The target was a protein annotated as containing an anaphase-promoting complex subunit 4 WD40 domain, and the sequence used may be just one domain of it. The binder was an antibody Fv, numbered sequentially along each chain.

Target sequence: MQHSSYHKKQVRMGLVLSSILLTGDEEELVLFWNKDKVRRYQIPVNRGDIVGRKLVIAGFDNRIRIYDVHSETGLQKVHVFVGHIMNIYNLMVIDDGIFASYSYDGTIRWWNIQVKTCFSFFNVLNV

Starting antibody: VH: EVQLQQSGAELVKPGASVKLSCTASGFDPDDPVSHWVKQRPEQGLEWIGRINLLRGFTKYDPKFQGKATITADTSSNSAYLQLSSLTSEDTAVYYCSRQTEQRTLDYWGQGTLVTVSA VL: DIQMTQSPSSLSASLGGKVTITCKASQDIGNFLAWYQHKPGKGPRLLIHYTDELQPGIPSRFSGSGSGRDYSFSISNLEPEDIATYYCLQDQSGYTFGGGTKLEIK

Predicted starting complex, target first:
Amino acid sequence: MQHSSYHKKQVRMGLVLSSILLTGDEEELVLFWNKDKVRRYQIPVNRGDIVGRKLVIAGFDNRIRIYDVHSETGLQKVHVFVGHIMNIYNLMVIDDGIFASYSYDGTIRWWNIQVKTCFSFFNVLNV
Amino acid sequence: EVQLQQSGAELVKPGASVKLSCTASGFDPDDPVSHWVKQRPEQGLEWIGRINLLRGFTKYDPKFQGKATITADTSSNSAYLQLSSLTSEDTAVYYCSRQTEQRTLDYWGQGTLVTVSA
Amino acid sequence: DIQMTQSPSSLSASLGGKVTITCKASQDIGNFLAWYQHKPGKGPRLLIHYTDELQPGIPSRFSGSGSGRDYSFSISNLEPEDIATYYCLQDQSGYTFGGGTKLEIK
């Protein structure tokens, strides 16, 4: 089985969690256990990372989606962070369960996955 | 409750065009992809195409290239199917559907009957 | 283009019985196959995706199996509400429905 046959757009994310390969492009997220077990999700991926053993996805709708990745059943959506009003162009892991998101709205927001809150942000635009 | 409401039945003449609508309510914003499916009388289901309402990307079955045009209005959460140069082969029930993140067609409208008669 | 050959085109079976419907793809579709139930006057209803995964709320008397090019769908303990036309759908490359199977219960 050829992994490239699943992505028709530039691959933007390639991660491994629990021996599952996770790949994403601007239209789809694909999970590979092996050649005989593959799942495709219509989840647009601009940026992705592993934070606190969860999958964190920034797509193209200004939201950040948090998923558990189960060894048998695949993705389970845990939470959706809302706050940014323009596209998110980067994610940065800060600590276990804590990450920052960078948006064209001129802000950097810091998020805690465990308590599901944005606990800090600041404006990076010049005034 | 997730609901898809399709526009009413159409009676049209050969050579004309028709535009069908499908409006969603109660949807999760994670499910922005709408599909259209055709069923001619006493025939099976045929996939026509899809559109991502947020991104505007479309994809069509080759059989419907040039026949069907799928558009969307994100503000009203609506998708549209336009059929051009109508013939008797276009007489059918047309269904809209919304897919989930798992790429399955989980939610369906009630269908719109289009009748093309001289 | 992936073609789907669904058989039989019609079935008649007794209440409480079991039926099996098959779909054969023109090429390997990697288990990317779903099964739908369609009743007159309503939109289709998704029963199974990815070959054998039941949707929430679908009774376990519905089942699916298969791999590669060959896939099967079964209904056990048939009930009157199961009168419908059933379709497979592949989504490995594009979207292609099978020809459908009309189920009647006698």

The site centered on a target strand running from Val38 to Tyr41 and the loop that followed it. Basic residues (Arg39, Arg40, Arg65, Lys77) shared the surface with acidic ones (Glu26, Glu27, Asp61) and aromatic rings (Tyr6, Phe60, Tyr67). All structures and binding outcomes here came from computer prediction rather than experiment.

## Mutant 1: heavy-chain Arg103Glu / light-chain Phe32Ile

Heavy-chain Arg103 formed a salt bridge with target Glu28 and lay against Arg40, Tyr41 and Gln42, despite sharing Arg40's charge. Light-chain Phe32 rested on Tyr6, Val38 and Arg40.

Predicted affinity fell, and the starting design remained the parent sequence. The mutant had no reliable docking position. Either the reversed charge near Glu28 or the missing ring could have been responsible.

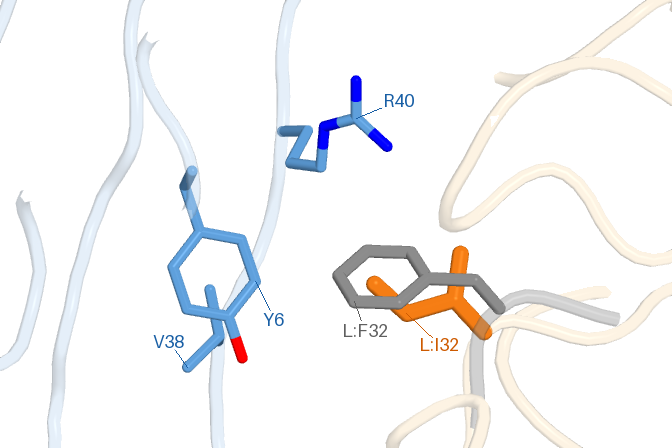
Light-chain Phe32Ile, with the old side chain in gray, the new one in orange, and target Tyr6, Val38 and Arg40 in blue. The close-ups each come from a single predicted structure, whose polar contacts are dashed; the text counts only contacts that most of the models share.

## Mutant 2: light-chain Asp91Trp

Asp91, in CDR-L3, hydrogen-bonded to target Arg40 through its backbone.

The mutation brought a predicted gain and entered the parent sequence. Trp91 only grazed Arg40, but its neighbors shifted: light-chain Asn31 bonded to the backbone of target Val38, and light-chain Tyr50 moved its backbone bond from Val38 to Arg40. Heavy-chain Arg50 and Gln99 gave up contacts with Gln42. The large ring may have reseated the light chain along the strand.

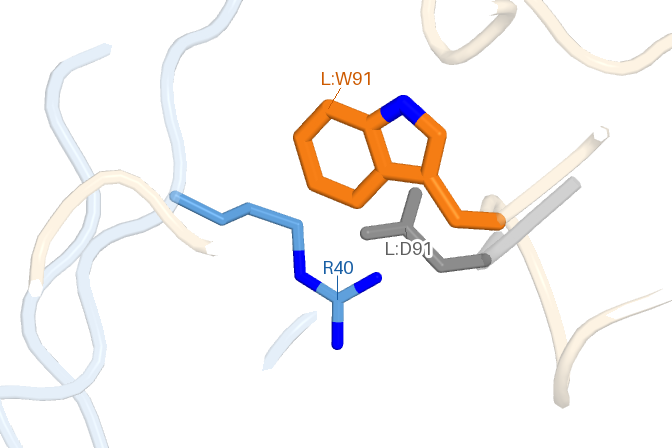
Light-chain Asp91Trp beside target Arg40.

## Mutant 3: heavy-chain Pro29Asp

Pro29, in CDR-H1, only brushed target Arg63.

This mutant outperformed in silico and became the parent sequence. Asp29 had no consistent target contact, so the effect was probably indirect. Heavy-chain Arg50 regained its bond to Gln42, Gln99 traded a hydrogen bond for packing there, and Lys59 paired with target Glu27. Heavy-chain Arg103 lost both its Glu28 salt bridge and its unfavorable closeness to Arg40.

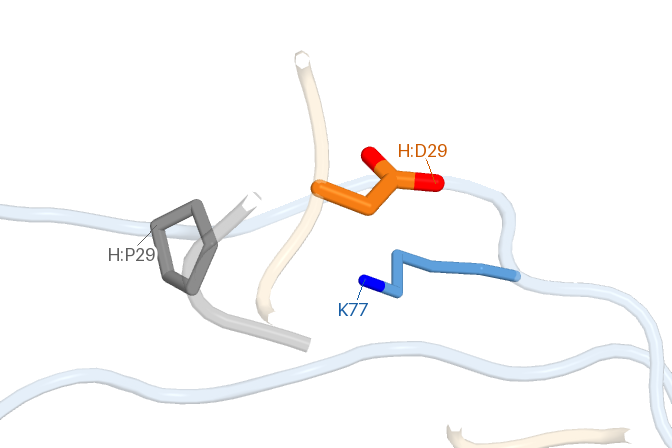
Heavy-chain Pro29Asp near target Lys77, with the earlier antibody overlaid on the new pose.

## Mutant 4: light-chain Trp91Gln

In the current parent sequence, Trp91 lay against target Arg40 and bonded to it through its backbone.

Predicted affinity fell sharply, so tryptophan stayed. No convincing complex emerged. Glutamine has the same backbone, which suggested that the side chain mattered, perhaps because a broad ring makes a good resting surface for arginine.

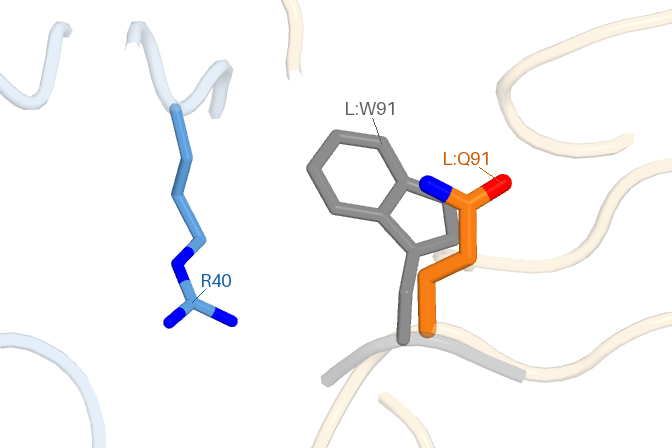
Light-chain Trp91Gln beside target Arg40.

## Mutant 5: heavy-chain Glu101Asp

Glu101, in CDR-H3, made a backbone-to-backbone hydrogen bond with target Gln42, packed against Ile43, bonded to Tyr67 and formed a salt bridge with Lys77.

The mutation was expected to hurt and was dropped. Asp101 merely skimmed Tyr41, Gln42 and Ile43, and heavy-chain Lys59 lost Glu27. Aspartate has the same charge but is one carbon shorter, probably too short to reach Tyr67 and Lys77.

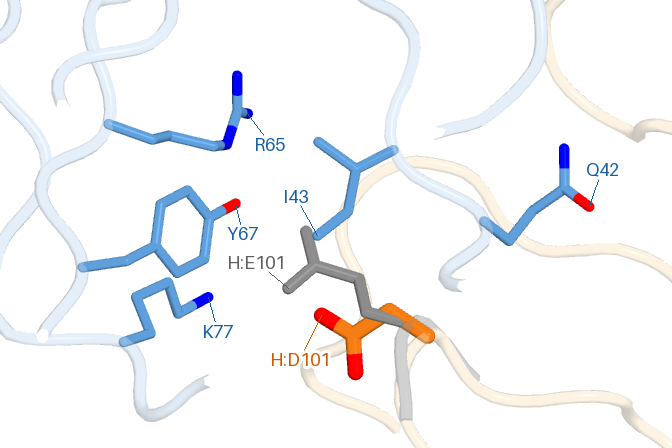
Heavy-chain Glu101Asp among target Gln42, Ile43, Arg65, Tyr67 and Lys77.

## Mutant 6: heavy-chain Arg50Leu

Arg50, in CDR-H2, donated a hydrogen bond to target Gln42.

A large predicted loss followed, with no dependable pose, and arginine was retained. Leucine's side chain cannot make that bond. However, mutant 2 had improved while losing it, so Arg50 may also have supported the surrounding loops.

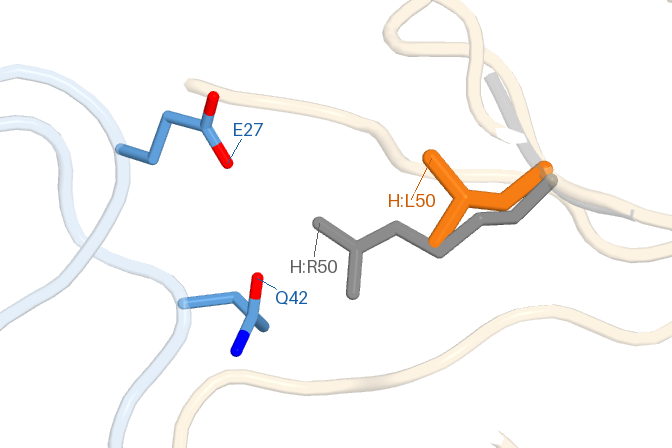
Heavy-chain Arg50Leu near target Glu27 and Gln42, with the mutant overlaid on the parent's pose.

## Mutant 7: heavy-chain Asp29Tyr

Asp29 had no lasting contact with the target.

Tyrosine was predicted to be highly damaging, and the parent sequence stood. Tyr29 did not engage the target either, but heavy-chain Arg103 returned to Glu28 and Arg40, Lys59 lost Glu27, Gln99 stopped packing on Gln42, and light-chain Trp91 lost its bond to Arg40. Much of mutant 3's rearrangement was undone, suggesting that aspartate's size or charge had mattered beyond the removal of proline.

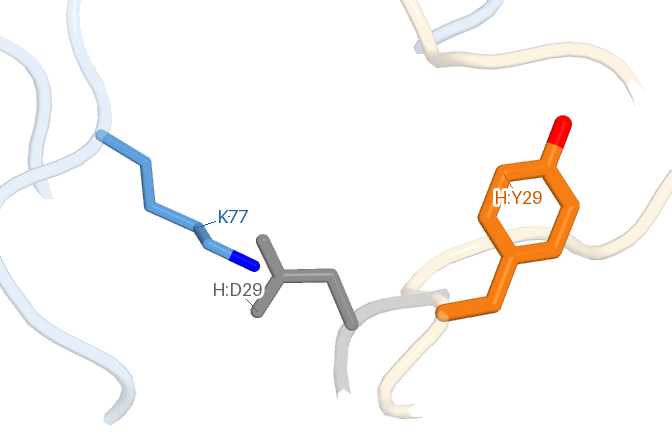
Heavy-chain Asp29Tyr near target Lys77.

## Mutant 8: heavy-chain Leu54Phe / light-chain Phe32Trp

Heavy-chain Leu54 leaned on target Asp61, while light-chain Phe32 sat against Tyr6, Val38 and Arg40.

The pair underperformed badly in silico and was discarded. The antibody could not be placed with confidence. Both side chains had grown, making crowding plausible, but their effects could not be separated.

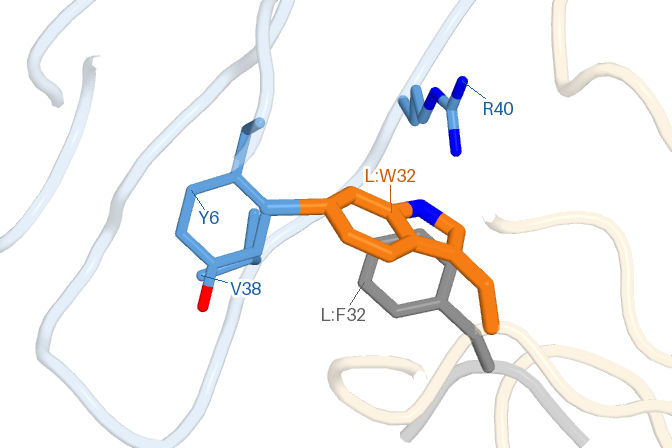
Light-chain Phe32Trp with target Tyr6, Val38 and Arg40.

## Mutant 9: light-chain Glu53Asp

Glu53, in CDR-L2, formed a salt bridge with target Arg39.

Predicted affinity dropped steeply, and glutamate was kept. The mutant had no well-defined binding position. As at heavy-chain position 101, the shorter acid may have fallen short of its partner.

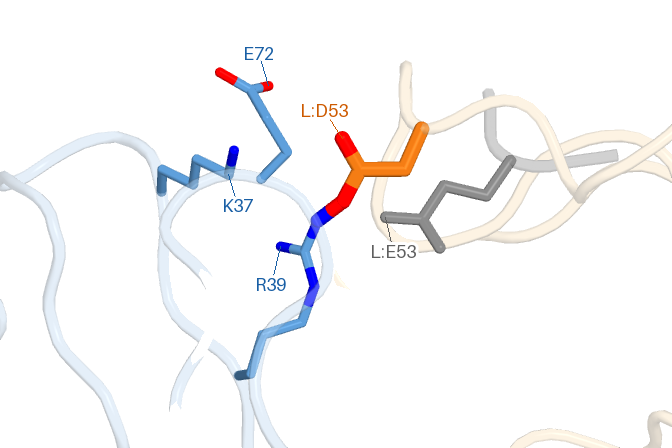
Light-chain Glu53Asp near target Lys37, Arg39 and Glu72.

## Mutant 10: light-chain Trp91Arg

Trp91 met target Arg40 with both its ring and its backbone.

Arginine was expected to hurt severely and was not adopted. No trustworthy pose was found. A positive charge beside Arg40 could be repulsive, although neutral glutamine had also fared poorly, so losing the ring may have been enough.

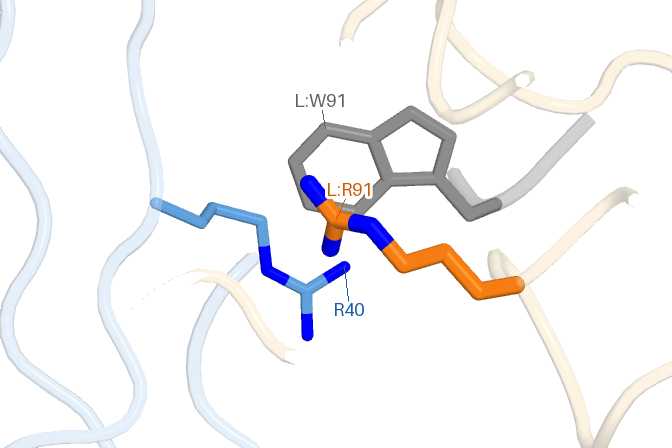
Light-chain Trp91Arg beside target Arg40.

## Mutant 11: heavy-chain Gln102Asp

Gln102 packed against target Tyr41 and hydrogen-bonded to the backbone of Leu75.

The result was a predicted loss, leaving the parent sequence unchanged. Asp102 still touched Tyr41 but lost Leu75, probably because it is shorter and lacks an amide to donate a bond. In the heavy chain, Gln99 gained a bond to Gln42, but Val33 slipped off that residue, Arg55 lost its Glu26 salt bridge and Phe60 packing, and Arg103 again approached Arg40.

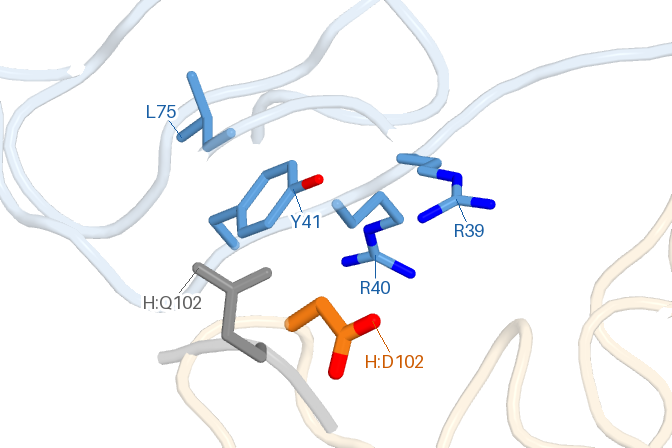
Heavy-chain Gln102Asp with target Arg39, Arg40, Tyr41 and Leu75.

## Mutant 12: heavy-chain Arg55Pro / light-chain Gln92His

Heavy-chain Arg55 paired with target Glu26 and lay on Phe60. Light-chain Gln92 bonded to Arg40 through its backbone.

Together, the mutations were predicted to be very damaging, and neither was kept. Docking became uncertain. Proline removes the charge and could distort CDR-H2, but histidine may also have contributed.

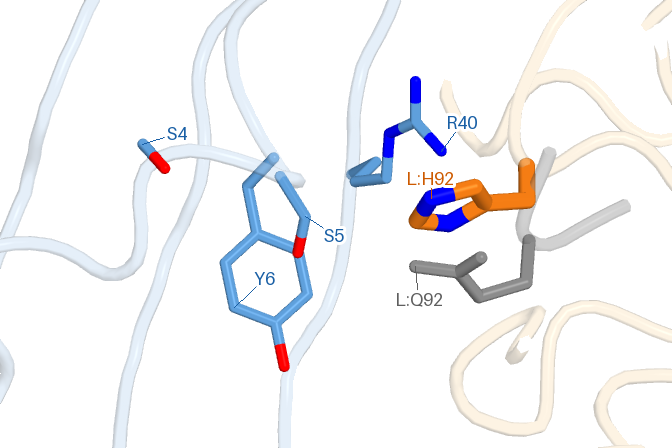
Light-chain Gln92His near target Ser4, Ser5, Tyr6 and Arg40.

## Mutant 13: light-chain Phe32Trp/Trp91Thr

Phe32 and Trp91 both rested on target Arg40, with Phe32 also touching Tyr6 and Val38.

This mutant fell far behind the parent sequence in silico and was set aside. It yielded no credible pose. A larger ring at position 32 apparently could not replace the one removed from 91, and may have been harmful itself.

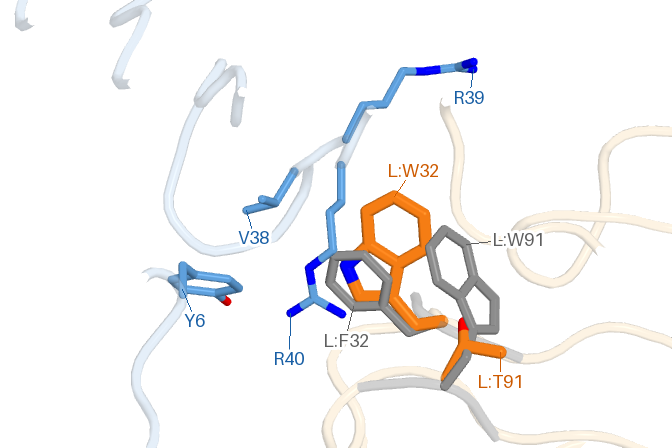
Light-chain Phe32Trp/Trp91Thr with target Tyr6, Val38, Arg39 and Arg40, the mutant overlaid on the parent's pose.

## Mutant 14: heavy-chain Leu54Phe / light-chain Gln92Tyr

Heavy-chain Leu54 touched target Asp61, and the backbone of light-chain Gln92 bonded to Arg40.

Predicted affinity rose, and both mutations joined the parent sequence. Tyr92 preserved the backbone bond and added packing against target Tyr6, while Phe54 made no persistent contact. Heavy-chain Asp28 gained bonds to Arg65 and Lys77, and Asp30 settled against Pro44. The aromatic pairing was an appealing explanation, but neither mutation was tested alone. Phe54's presence here also cast suspicion on Phe32Trp in mutant 8.

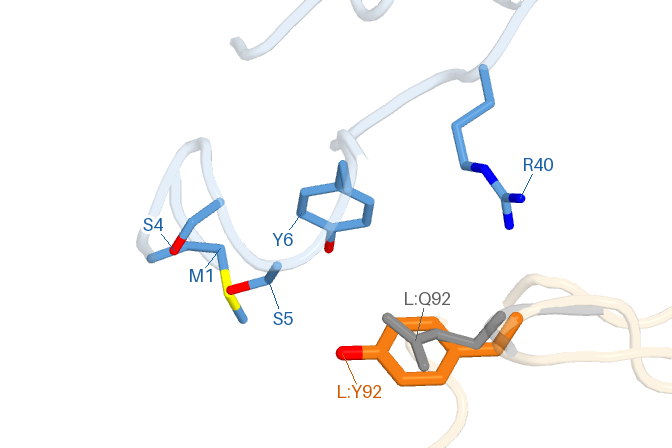
Light-chain Gln92Tyr near target Met1, Ser4, Ser5, Tyr6 and Arg40.

## What the predictions favored

Mutant 14 was the best design, carrying heavy-chain Pro29Asp/Leu54Phe and light-chain Asp91Trp/Gln92Tyr. It had a confidently modelled interface and a large predicted gain over the start.

Final antibody: VH: EVQLQQSGAELVKPGASVKLSCTASGFDDDDPVSHWVKQRPEQGLEWIGRINLFRGFTKYDPKFQGKATITADTSSNSAYLQLSSLTSEDTAVYYCSRQTEQRTLDYWGQGTLVTVSA VL: DIQMTQSPSSLSASLGGKVTITCKASQDIGNFLAWYQHKPGKGPRLLIHYTDELQPGIPSRFSGSGSGRDYSFSISNLEPEDIATYYCLQWYSGYTFGGGTKLEIK

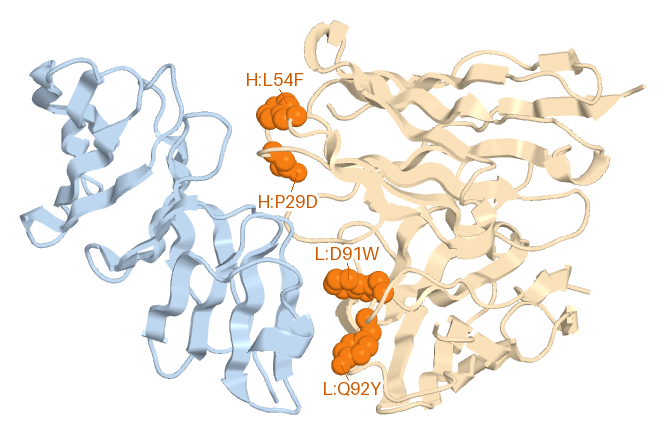
The final complex, with the target in pale blue, the antibody in pale orange and the mutated side chains as orange spheres.

The predictions favored aromatic light-chain residues around target Arg40 and Tyr6: phenylalanine at 32, tryptophan at 91 and, less certainly, tyrosine at 92. Backbone hydrogen bonds from positions 91 and 92 also held Arg40.

The target's other basic residues called for acids with enough reach. Light-chain Glu53 met Arg39, and heavy-chain Glu101 met Arg65 and Lys77, supported by Asp28 and Asp30. Elsewhere in the heavy chain, Gln102 reached the Leu75 backbone, while Arg55 and Lys59 faced Glu26 and Glu27. Heavy-chain Asp29 and Arg50 were worth keeping even without steady contacts in the final model.

The changes to avoid, by these predictions, were shortening either glutamate, replacing heavy-chain Gln102 with aspartate, removing the light-chain Trp91 ring, and putting tyrosine at heavy-chain 29 or leucine at heavy-chain 50. Light-chain Phe32 and heavy-chain Arg55 also looked best left alone, although they were only ever mutated alongside another residue.